The target was the Pcc1-like subunit of the KEOPS complex from a Thermoprotei archaeon. The site covered several of its strands and the side of a neighbouring helix.

Target sequence: MHKVELAIEIPERKLLKSLYQSLQAECKAPVDRSGRNIVTVRIVNKNLLISITSKNISNLRAVTNTYLYLIYAALSTLEAVNKY

Starting antibody Fv: VH: EVKLHQSGAELVNPGASVKISCKAPGYDFTSLVVEWVKQRPGHGLEWIGEILPKFGATNYNEKFKDKATFTADTSSNTAYMQLSSLTSDDSAVYYCAKDQALYWGQGTTVTVSS VL: DIELTQSPSSMYASLGERVTITCKASQDDGDKVNWFQQKPGKSPKTLIYHDSVLADGVPSRFSGSGSGQDYSLIISSLEFEDMGIYYCLQYGMDTSTFGGGTKLELK

The two are predicted to dock like this:
């Protein structure tokens, strides 16, 4: 089993909650057909924690990149709104 | 099987403090959340809170925020919970757990003499 | 505060019977639920995490399901070693909450 843990500090409570809920909804998304990937999302204080476990390191890399892009997209959208 | 190792049983006077340790051999505490759980005799489980040792970040159940204090020592790979101003209601078994309670310690019995 | 109502508080069941234990959350915040078994004098043992993921070494007769506010632990065919107390735990944003427990006894 291979594991990646991501920790992202997000001081703004509303942003943290929105991102957490979005990622929790994504974690309930359909079953991994190519292998078993387990993704969990947690908050400790101001830290968003994402744990990704996979039997296959290529799958681990792909899922990790997917979640990094989801986080980036969500943060970029919120930054654009705040500028206007 | 991954085991968390907790410090031994404590018999303490009312008003004193106690510090319970939890050690996770072979794990890097800087990336792992440690949780703390209380169980009074004949009662269910109560979540006390958690610490992320890498950042020193904590969450406390409001019920325990004035009772429990979490710390960690990364050099010894050990997490701690201090319980202060002990009363008979604090007599319980205390557990540490990690990875969203996937792994549990053996428990530490605290007995507050009356 | 999130409340987690676990049902039933106790039950009797026969070997081979299908057993269902439920937890109902007071809110649907997308928070995940874990399930634990505790034997007398022992630490809790994790059965299910992340709503439905079977923990390593847990027999396949155990399963978890549910979403939103309603969660279930299912034992498809009860074995003698399944006697004990079962708890759910919901991880919230700021605090996490255990259900009240279900004592499972052999009929």
């Amino acid at each position: 089993m291979h594991k990646v843990e991501l920790a992202i500090e997000i001081p703004e409570r509303k942003l943290l909650k929105s991102l957490y809920q979005s990622l929790q909804a994504e974690c309930k998304a359909p079953v991994d057909r190519s292998g078993r990937n387990i993704v969990t999302v947690r908050i400790v204080n101001k830290n968003l924690l994402i744990s990704i476990t996979s039997k296959n390191i290529s799958n681990l890399r792909a899922v990790t990149n997917t979640y990094l892009y989801l986080i980036y997209a969500a943060l970029s959208t919120l930054e654009a709104v705040n500028k206007y | 099987e991954v085991k968390l190792h907790q410090s031994g049983a404590e018999l303490v006077n009312p008003g004193a403090s106690v510090k319970i340790s939890c050690k996770a051999p072979g794990y890097d505490f800087t990336s792992l959340v440690v949780e703390w759980v209380k169980q009074r005799p004949g009662h269910g489980l109560e979540w006390i809170g958690e610490i992320l040792p890498k950042f020193g970040a904590t969450n406390y159940n409001e019920k325990f925020k004035d009772k429990a204090t979490f710390t960690a020592d990364t050099s010894s790979n050990t997490a701690y919970m201090q319980l202060s101003s002990l009363t008979s209601d604090d007599s319980a078994v205390y557990y540490c757990a990690k990875d969203q309670a996937l792994y549990w310690g053996q428990g530490t019995t605290v007995t507050v003499s009356s | 505060d999130i409340e987690l109502t676990q049902s039933p508080s106790s039950m009797y069941a026969s070997l081979g019977e299908r057993v269902t234990i439920t937890c109902k959350a007071s809110q649907d915040d997308g928070d995940k639920v874990n399930w634990f078994q505790q034997k007398p004098g022992k630490s809790p043992k994790t059965l299910i995490y992340h709503d439905s993921v079977l923990a390593d070494g847990v027999p396949s007769r155990f399963s978890g399901s549910g979403s939103g506010q309603d969660y279930s632990l299912i034992i498809s065919s009860l074995e003698f070693e399944d006697m004990g107390i079962y708890y759910c735990l919901q991880y919230g944003m700021d605090t996490s909450t255990f259900g009240g427990g279900t004592k499972l006894e052999l009929k």

Every structure and binding outcome here came from prediction, with nothing measured. Numbering runs sequentially along each chain, and residues given without a heavy-chain or light-chain label belong to the target.

The first mutant combined heavy-chain D99R + light-chain S96P. The aspartate had formed a salt bridge with K3, close to E5, while the serine had no steady partner. Binding was predicted to be far poorer than for the starting design, which remained the incumbent. No reliable pose emerged. Arginine may have repelled K3, or proline may have distorted its loop.

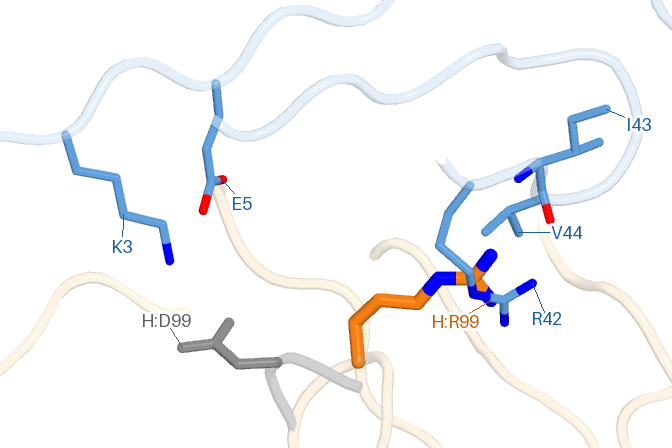
Heavy-chain D99R laid onto the earlier pose near K3 and E5, with the old side chain gray, the new one orange and target residues blue. Each close-up shows one of several predicted models, with close polar atoms joined by dashes; a bond that most other predictions lack is treated as absent in the text.

Heavy-chain N59R + light-chain D51S replaced an asparagine that hydrogen-bonded to the backbone of I43 and N45 and rested on V44, plus an aspartate without steady contact. The modelled grip was far weaker. This mutant could not be placed confidently either, though arginine seemed a poor geometric match for those backbone bonds.

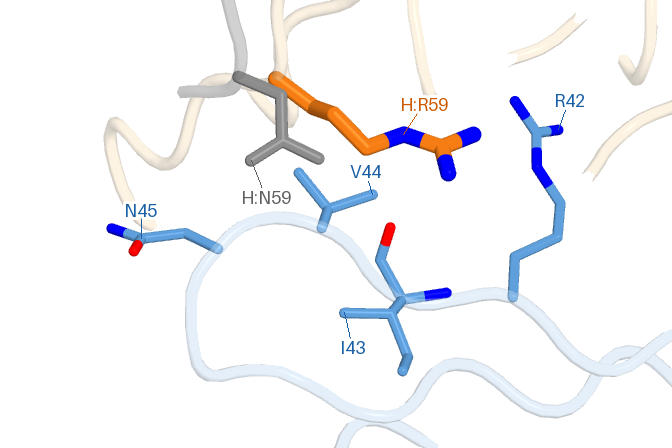
Heavy-chain N59R beside I43, V44 and N45.

In heavy-chain F55N + A57L, the phenylalanine had covered A7 and the alanine had grazed V44, N45 and N47. According to the prediction, the pair made the binder worse at holding the target. Leucine reached N45, but asparagine only brushed N47, and neighbouring residues lost packing against V44. Reduced hydrophobic cover of the strands was a plausible cause.

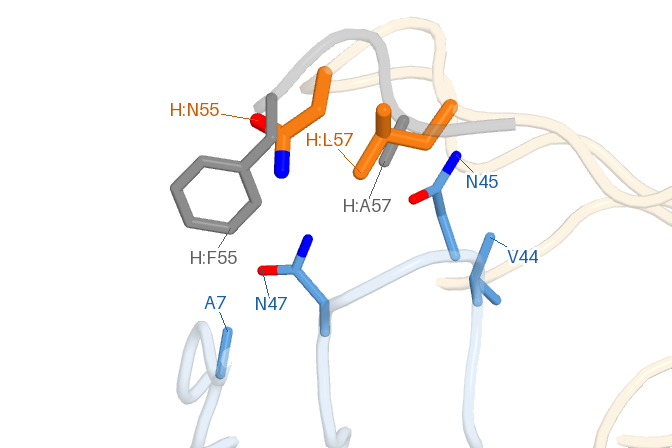
Heavy-chain F55N + A57L with A7, V44, N45 and N47.

Light-chain D94L + S96D removed a salt bridge to R13 and put an acid in place of the idle serine. Predicted recognition deteriorated. Leucine lay against I43 and bonded to R42 through its backbone, and the new aspartate paired with R42. These gains apparently did not cover the losses, which included the hydrogen bond from light-chain D31 to Y20.

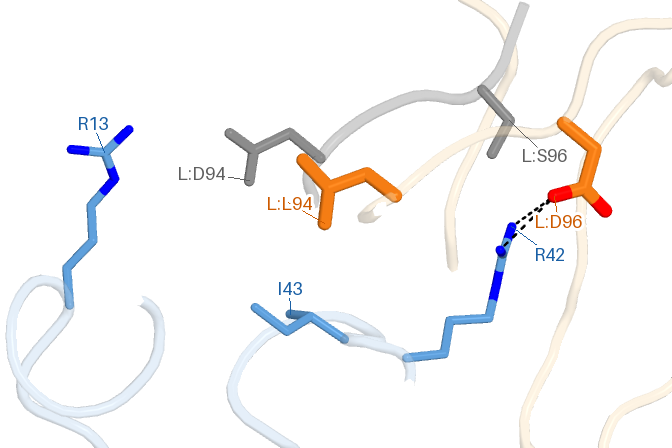
Light-chain D94L + S96D with R13, R42 and I43.

Heavy-chain L52M + light-chain D31N altered a leucine touching V44, N47 and L49, and the aspartate bonded to Y20. The computed result was essentially no change in binding. Methionine kept V44 and L49, and asparagine kept Y20. Heavy-chain N59 lost its contacts, perhaps offset by new backbone bonds from light-chain G92 and D94 to the target's I43.

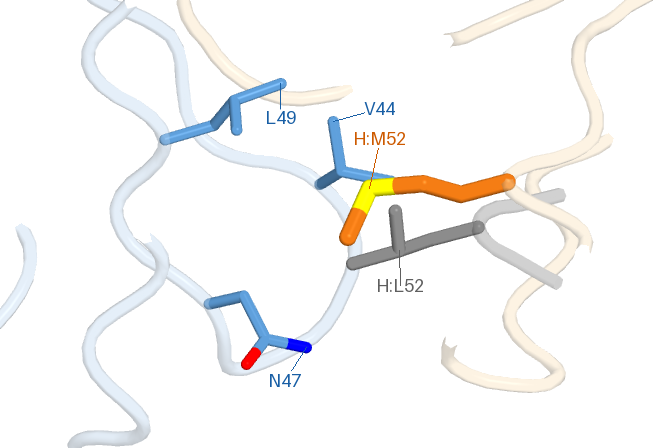
Heavy-chain L52M near V44, N47 and L49.

Heavy-chain V33L + light-chain D94T changed a valine resting on V44 and the aspartate paired with R13. Binding was predicted to be better, and this became the incumbent. Leucine reached L49, threonine met I43, and heavy-chain A57 settled against V44. Better nonpolar fit may have outweighed the lost salt bridge, though neither substitution could be credited alone.

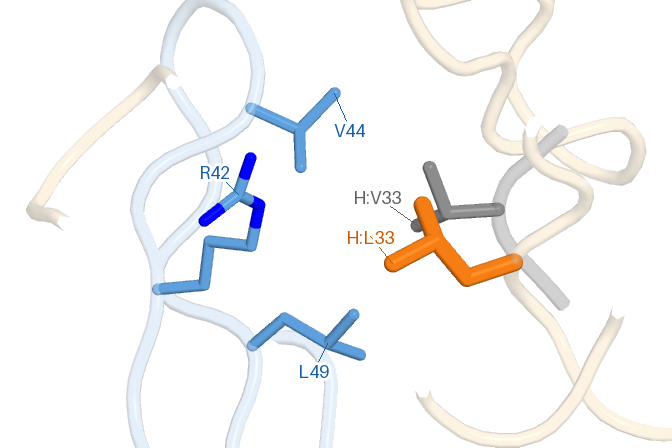
Heavy-chain V33L with R42, V44 and L49.

On that background came heavy-chain L32Y + L52M. The first leucine had touched E5 and bonded to it through its backbone, and the second had touched L49. The modelled grip was about as firm as the incumbent's. Tyrosine leaned on K3 instead and methionine retained L49, suggesting an even trade.

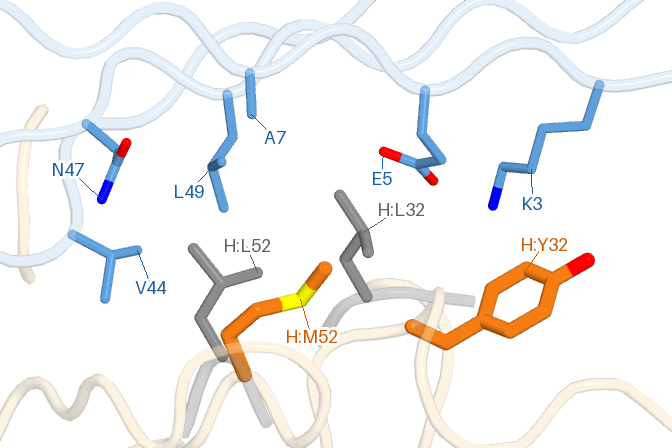
Heavy-chain L32Y + L52M near K3, E5 and L49.

Light-chain D28E + V53I lengthened an aspartate whose backbone bonded to K28 and a valine lying against I38. By the prediction, the binder was no better or worse at holding the target. Both contacts survived, as might be expected of a backbone bond and a conservative hydrophobic swap.

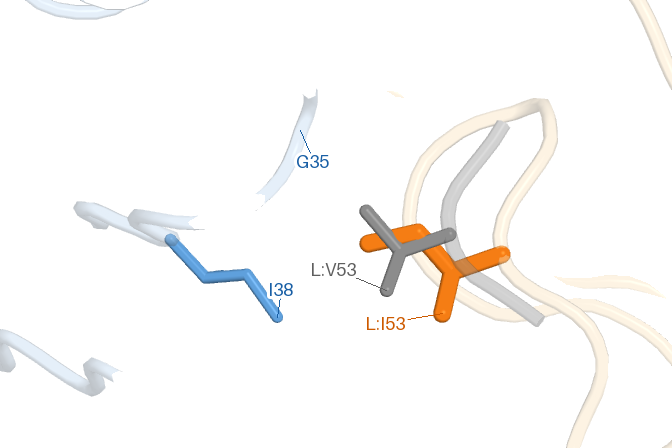
Light-chain V53I beside G35 and I38.

With heavy-chain F55Y + N59V, the residues replaced were the ring over A7 and the asparagine touching V44 and bonding to the I43 backbone. Recognition worsened in the model. Tyrosine still covered A7 and valine still met V44, but a valine side chain cannot hydrogen-bond, which was a likely cost. Light-chain D29 also lost its bond to Q24.

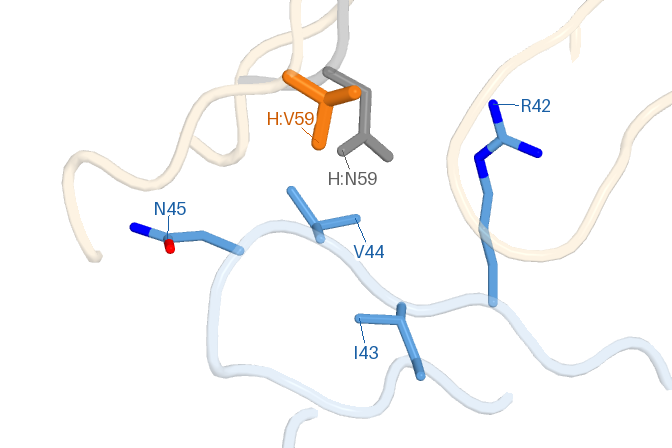
Heavy-chain N59V against the stretch from R42 to N45.

Heavy-chain S31N + light-chain D29K involved a serine at the edge of E5 and an aspartate whose backbone bonded to Q24. No real change in binding was predicted. Asparagine stayed marginal, and lysine only skimmed Y20 and Q24, so that backbone bond seemed dispensable.

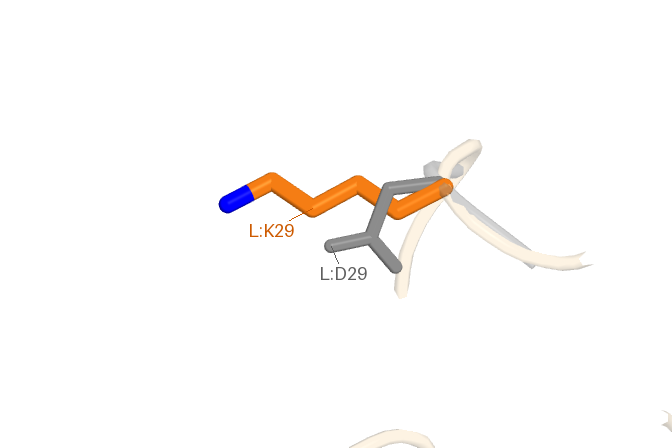
Light-chain D29K, with no target residue near enough to draw.

Heavy-chain N59H + D99Q replaced both the asparagine at I43 and V44 and the aspartate paired with K3. Computed binding was far poorer, with no dependable pose to inspect. Glutamine could not have kept the salt bridge, and histidine may have fitted the backbone badly, but their effects could not be separated.

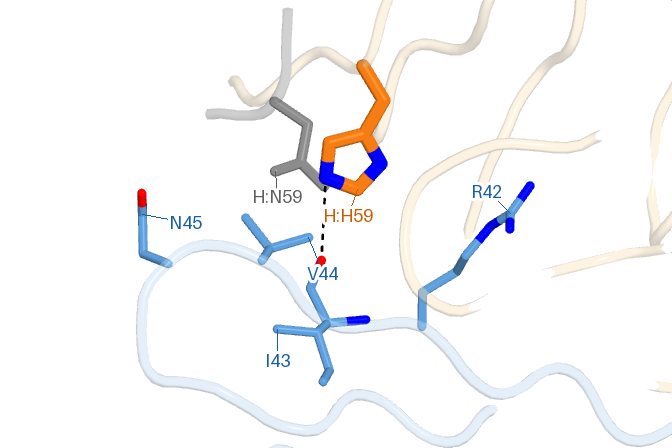
Heavy-chain N59H near I43, V44 and N45.

In light-chain K32N + T94E, the lysine had lain against the target's K28 and the threonine against I43. This mutant was predicted to grip more firmly and became the incumbent. Glutamate kept the I43 packing and restored the salt bridge to R13, while asparagine merely grazed T40. The longer acid could do both jobs, and removing a positive charge beside K28 may also have helped.

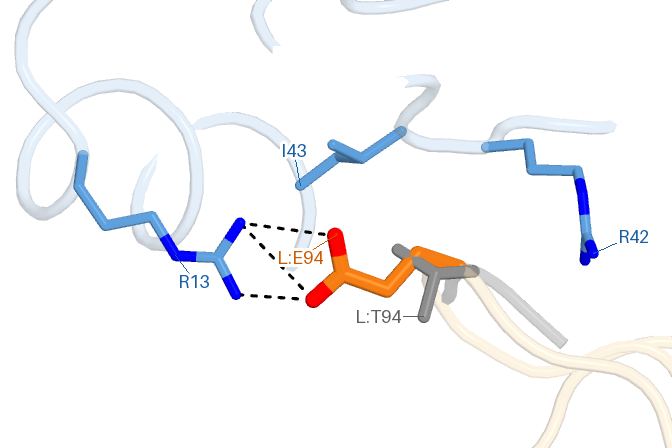
Light-chain T94E with R13, R42 and I43.

Light-chain D31G + M93E changed an aspartate that by then made only glancing contacts, and a methionine nestled against K17, Y20 and I43. The prediction had the binder holding on about equally well. Glutamate paired with K17 while preserving the Y20 and I43 packing and a backbone bond to I43, so it apparently served as well as methionine. Glycine stayed peripheral.

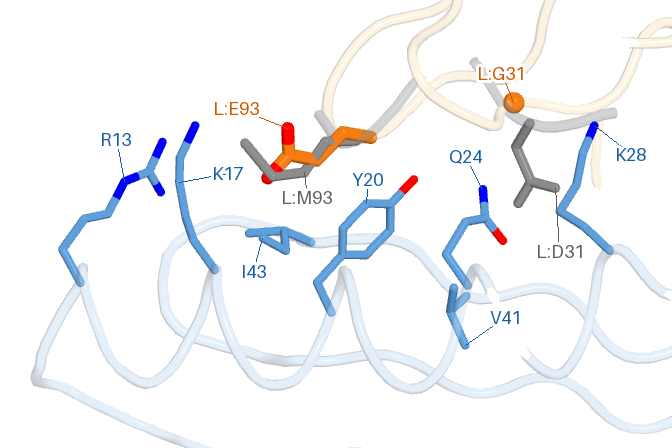
Light-chain D31G + M93E near K17, Y20, Q24, K28 and I43.

Heavy-chain N59W + light-chain Y49L replaced the asparagine, which in this incumbent bonded to both I43 and N45, and a framework tyrosine on I38. The computed result was a large loss of binding. Tryptophan touched N45 without either backbone bond, and leucine made no steady contact. Both chains had probably lost a foothold.

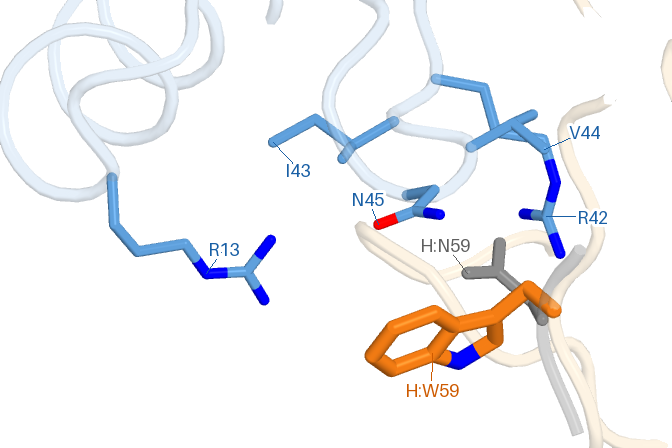
Heavy-chain N59W with R13 and the stretch from R42 to N45.

Light-chain H50L + V53Y changed two residues that both leaned on I38. Binding was expected to be poorer. Leucine touched I38 and T40, whereas tyrosine lay against G35. A disturbed fit around I38 may have been responsible, and a new salt bridge from light-chain D51 to K28 did not rescue it.

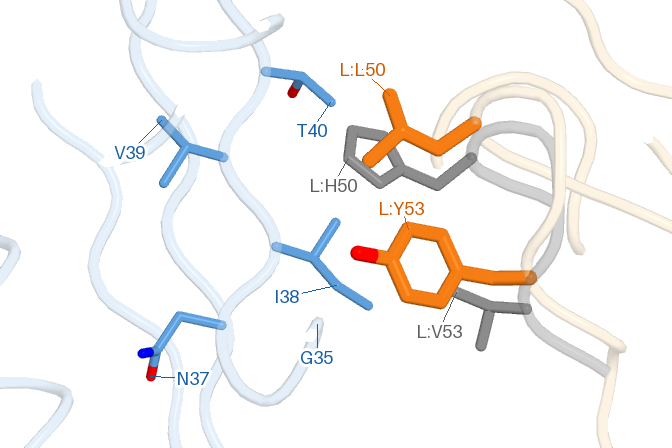
Light-chain H50L + V53Y around G35, I38 and T40.

Heavy-chain L32V + light-chain D29N shortened a leucine touching E5 and neutralised the aspartate whose backbone bonded to Q24. The modelled grip stayed about as firm. Each new residue only brushed the old partner, suggesting that these rim contacts contributed little.

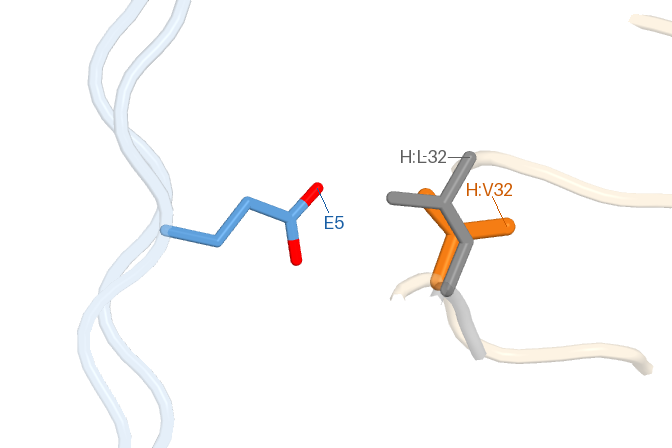
Heavy-chain L32V beside E5.

Heavy-chain L33V + light-chain E94I reverted the leucine spanning V44 and L49 and removed the glutamate engaging R13 and I43. According to the prediction, the binder became far worse at holding the target. Valine scarcely reached either partner. Isoleucine kept I43 and gained a backbone bond to R42, but lost the salt bridge. Giving up packing and charge pairing together probably explained the size of the drop.

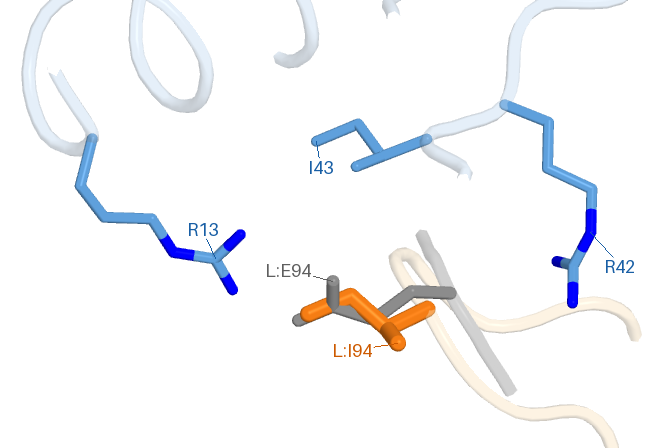
Light-chain E94I with R13, R42 and I43.

Heavy-chain S31T + N59D altered the serine near E5 and the asparagine bonded to the I43 and N45 backbone. Predicted recognition deteriorated. Threonine remained marginal, while aspartate kept V44 and the N45 bond but lost I43. Unlike asparagine, aspartate has no side-chain donor for a backbone carbonyl, which may have been the difference.

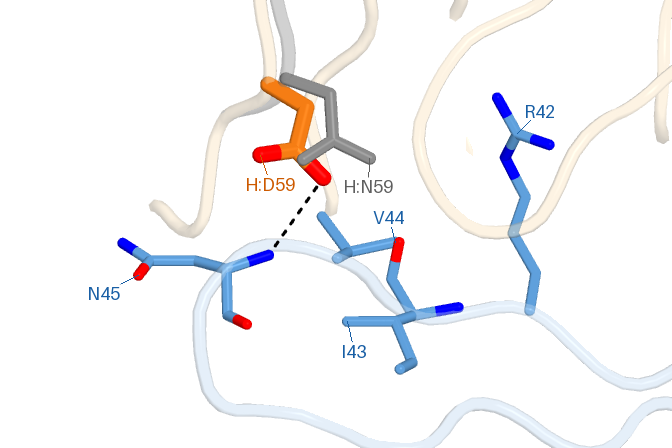
Heavy-chain N59D beside I43, V44 and N45.

The best design overall carried heavy-chain V33L with light-chain K32N + D94E, the glutamate having arrived by way of threonine. It was predicted to bind far better than the start, with moderate confidence in the modelled interface.

Final sequence: VH: EVKLHQSGAELVNPGASVKISCKAPGYDFTSLLVEWVKQRPGHGLEWIGEILPKFGATNYNEKFKDKATFTADTSSNTAYMQLSSLTSDDSAVYYCAKDQALYWGQGTTVTVSS VL: DIELTQSPSSMYASLGERVTITCKASQDDGDNVNWFQQKPGKSPKTLIYHDSVLADGVPSRFSGSGSGQDYSLIISSLEFEDMGIYYCLQYGMETSTFGGGTKLELK

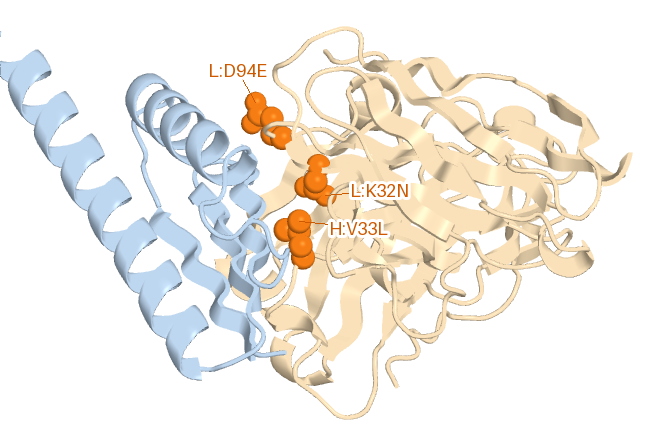
The whole final complex, with the target pale blue, the binder pale orange and side chains that differ from the start as orange spheres.

Taken together, the predictions favored a binder centred on the target's R42 to N45 stretch. Heavy-chain position 59 was best left as asparagine, a compact amide able to bond to the backbone there. Every mutant replacing it fared worse, although each carried a second substitution, and one mutant that kept it lost its contacts without penalty. Nearby, the favored arrangement had leucine at heavy-chain 33 to span V44 and L49, and glutamate at light-chain 94 to reach R13 while lying on I43. R42 was held by heavy-chain E50 and by hydrogen bonds from the third light-chain binding loop.

Around that core, the models favored an acid at heavy-chain 99 for K3, an aromatic ring at heavy-chain 55 over A7, and light-chain Y49, H50 and a small branched residue at 53 around the target's I38. A neutral residue at light-chain 32 also seemed preferable to lysine near K28. Heavy-chain 31, 32 and 52 and light-chain 28, 29, 31 and 93 tolerated the substitutions tried. The changes to avoid, on this paired evidence, were replacing the heavy-chain 59 amide, removing the acid facing K3, putting a purely hydrophobic side chain at light-chain 94, and thinning the packing over A7, I38, V44 and L49.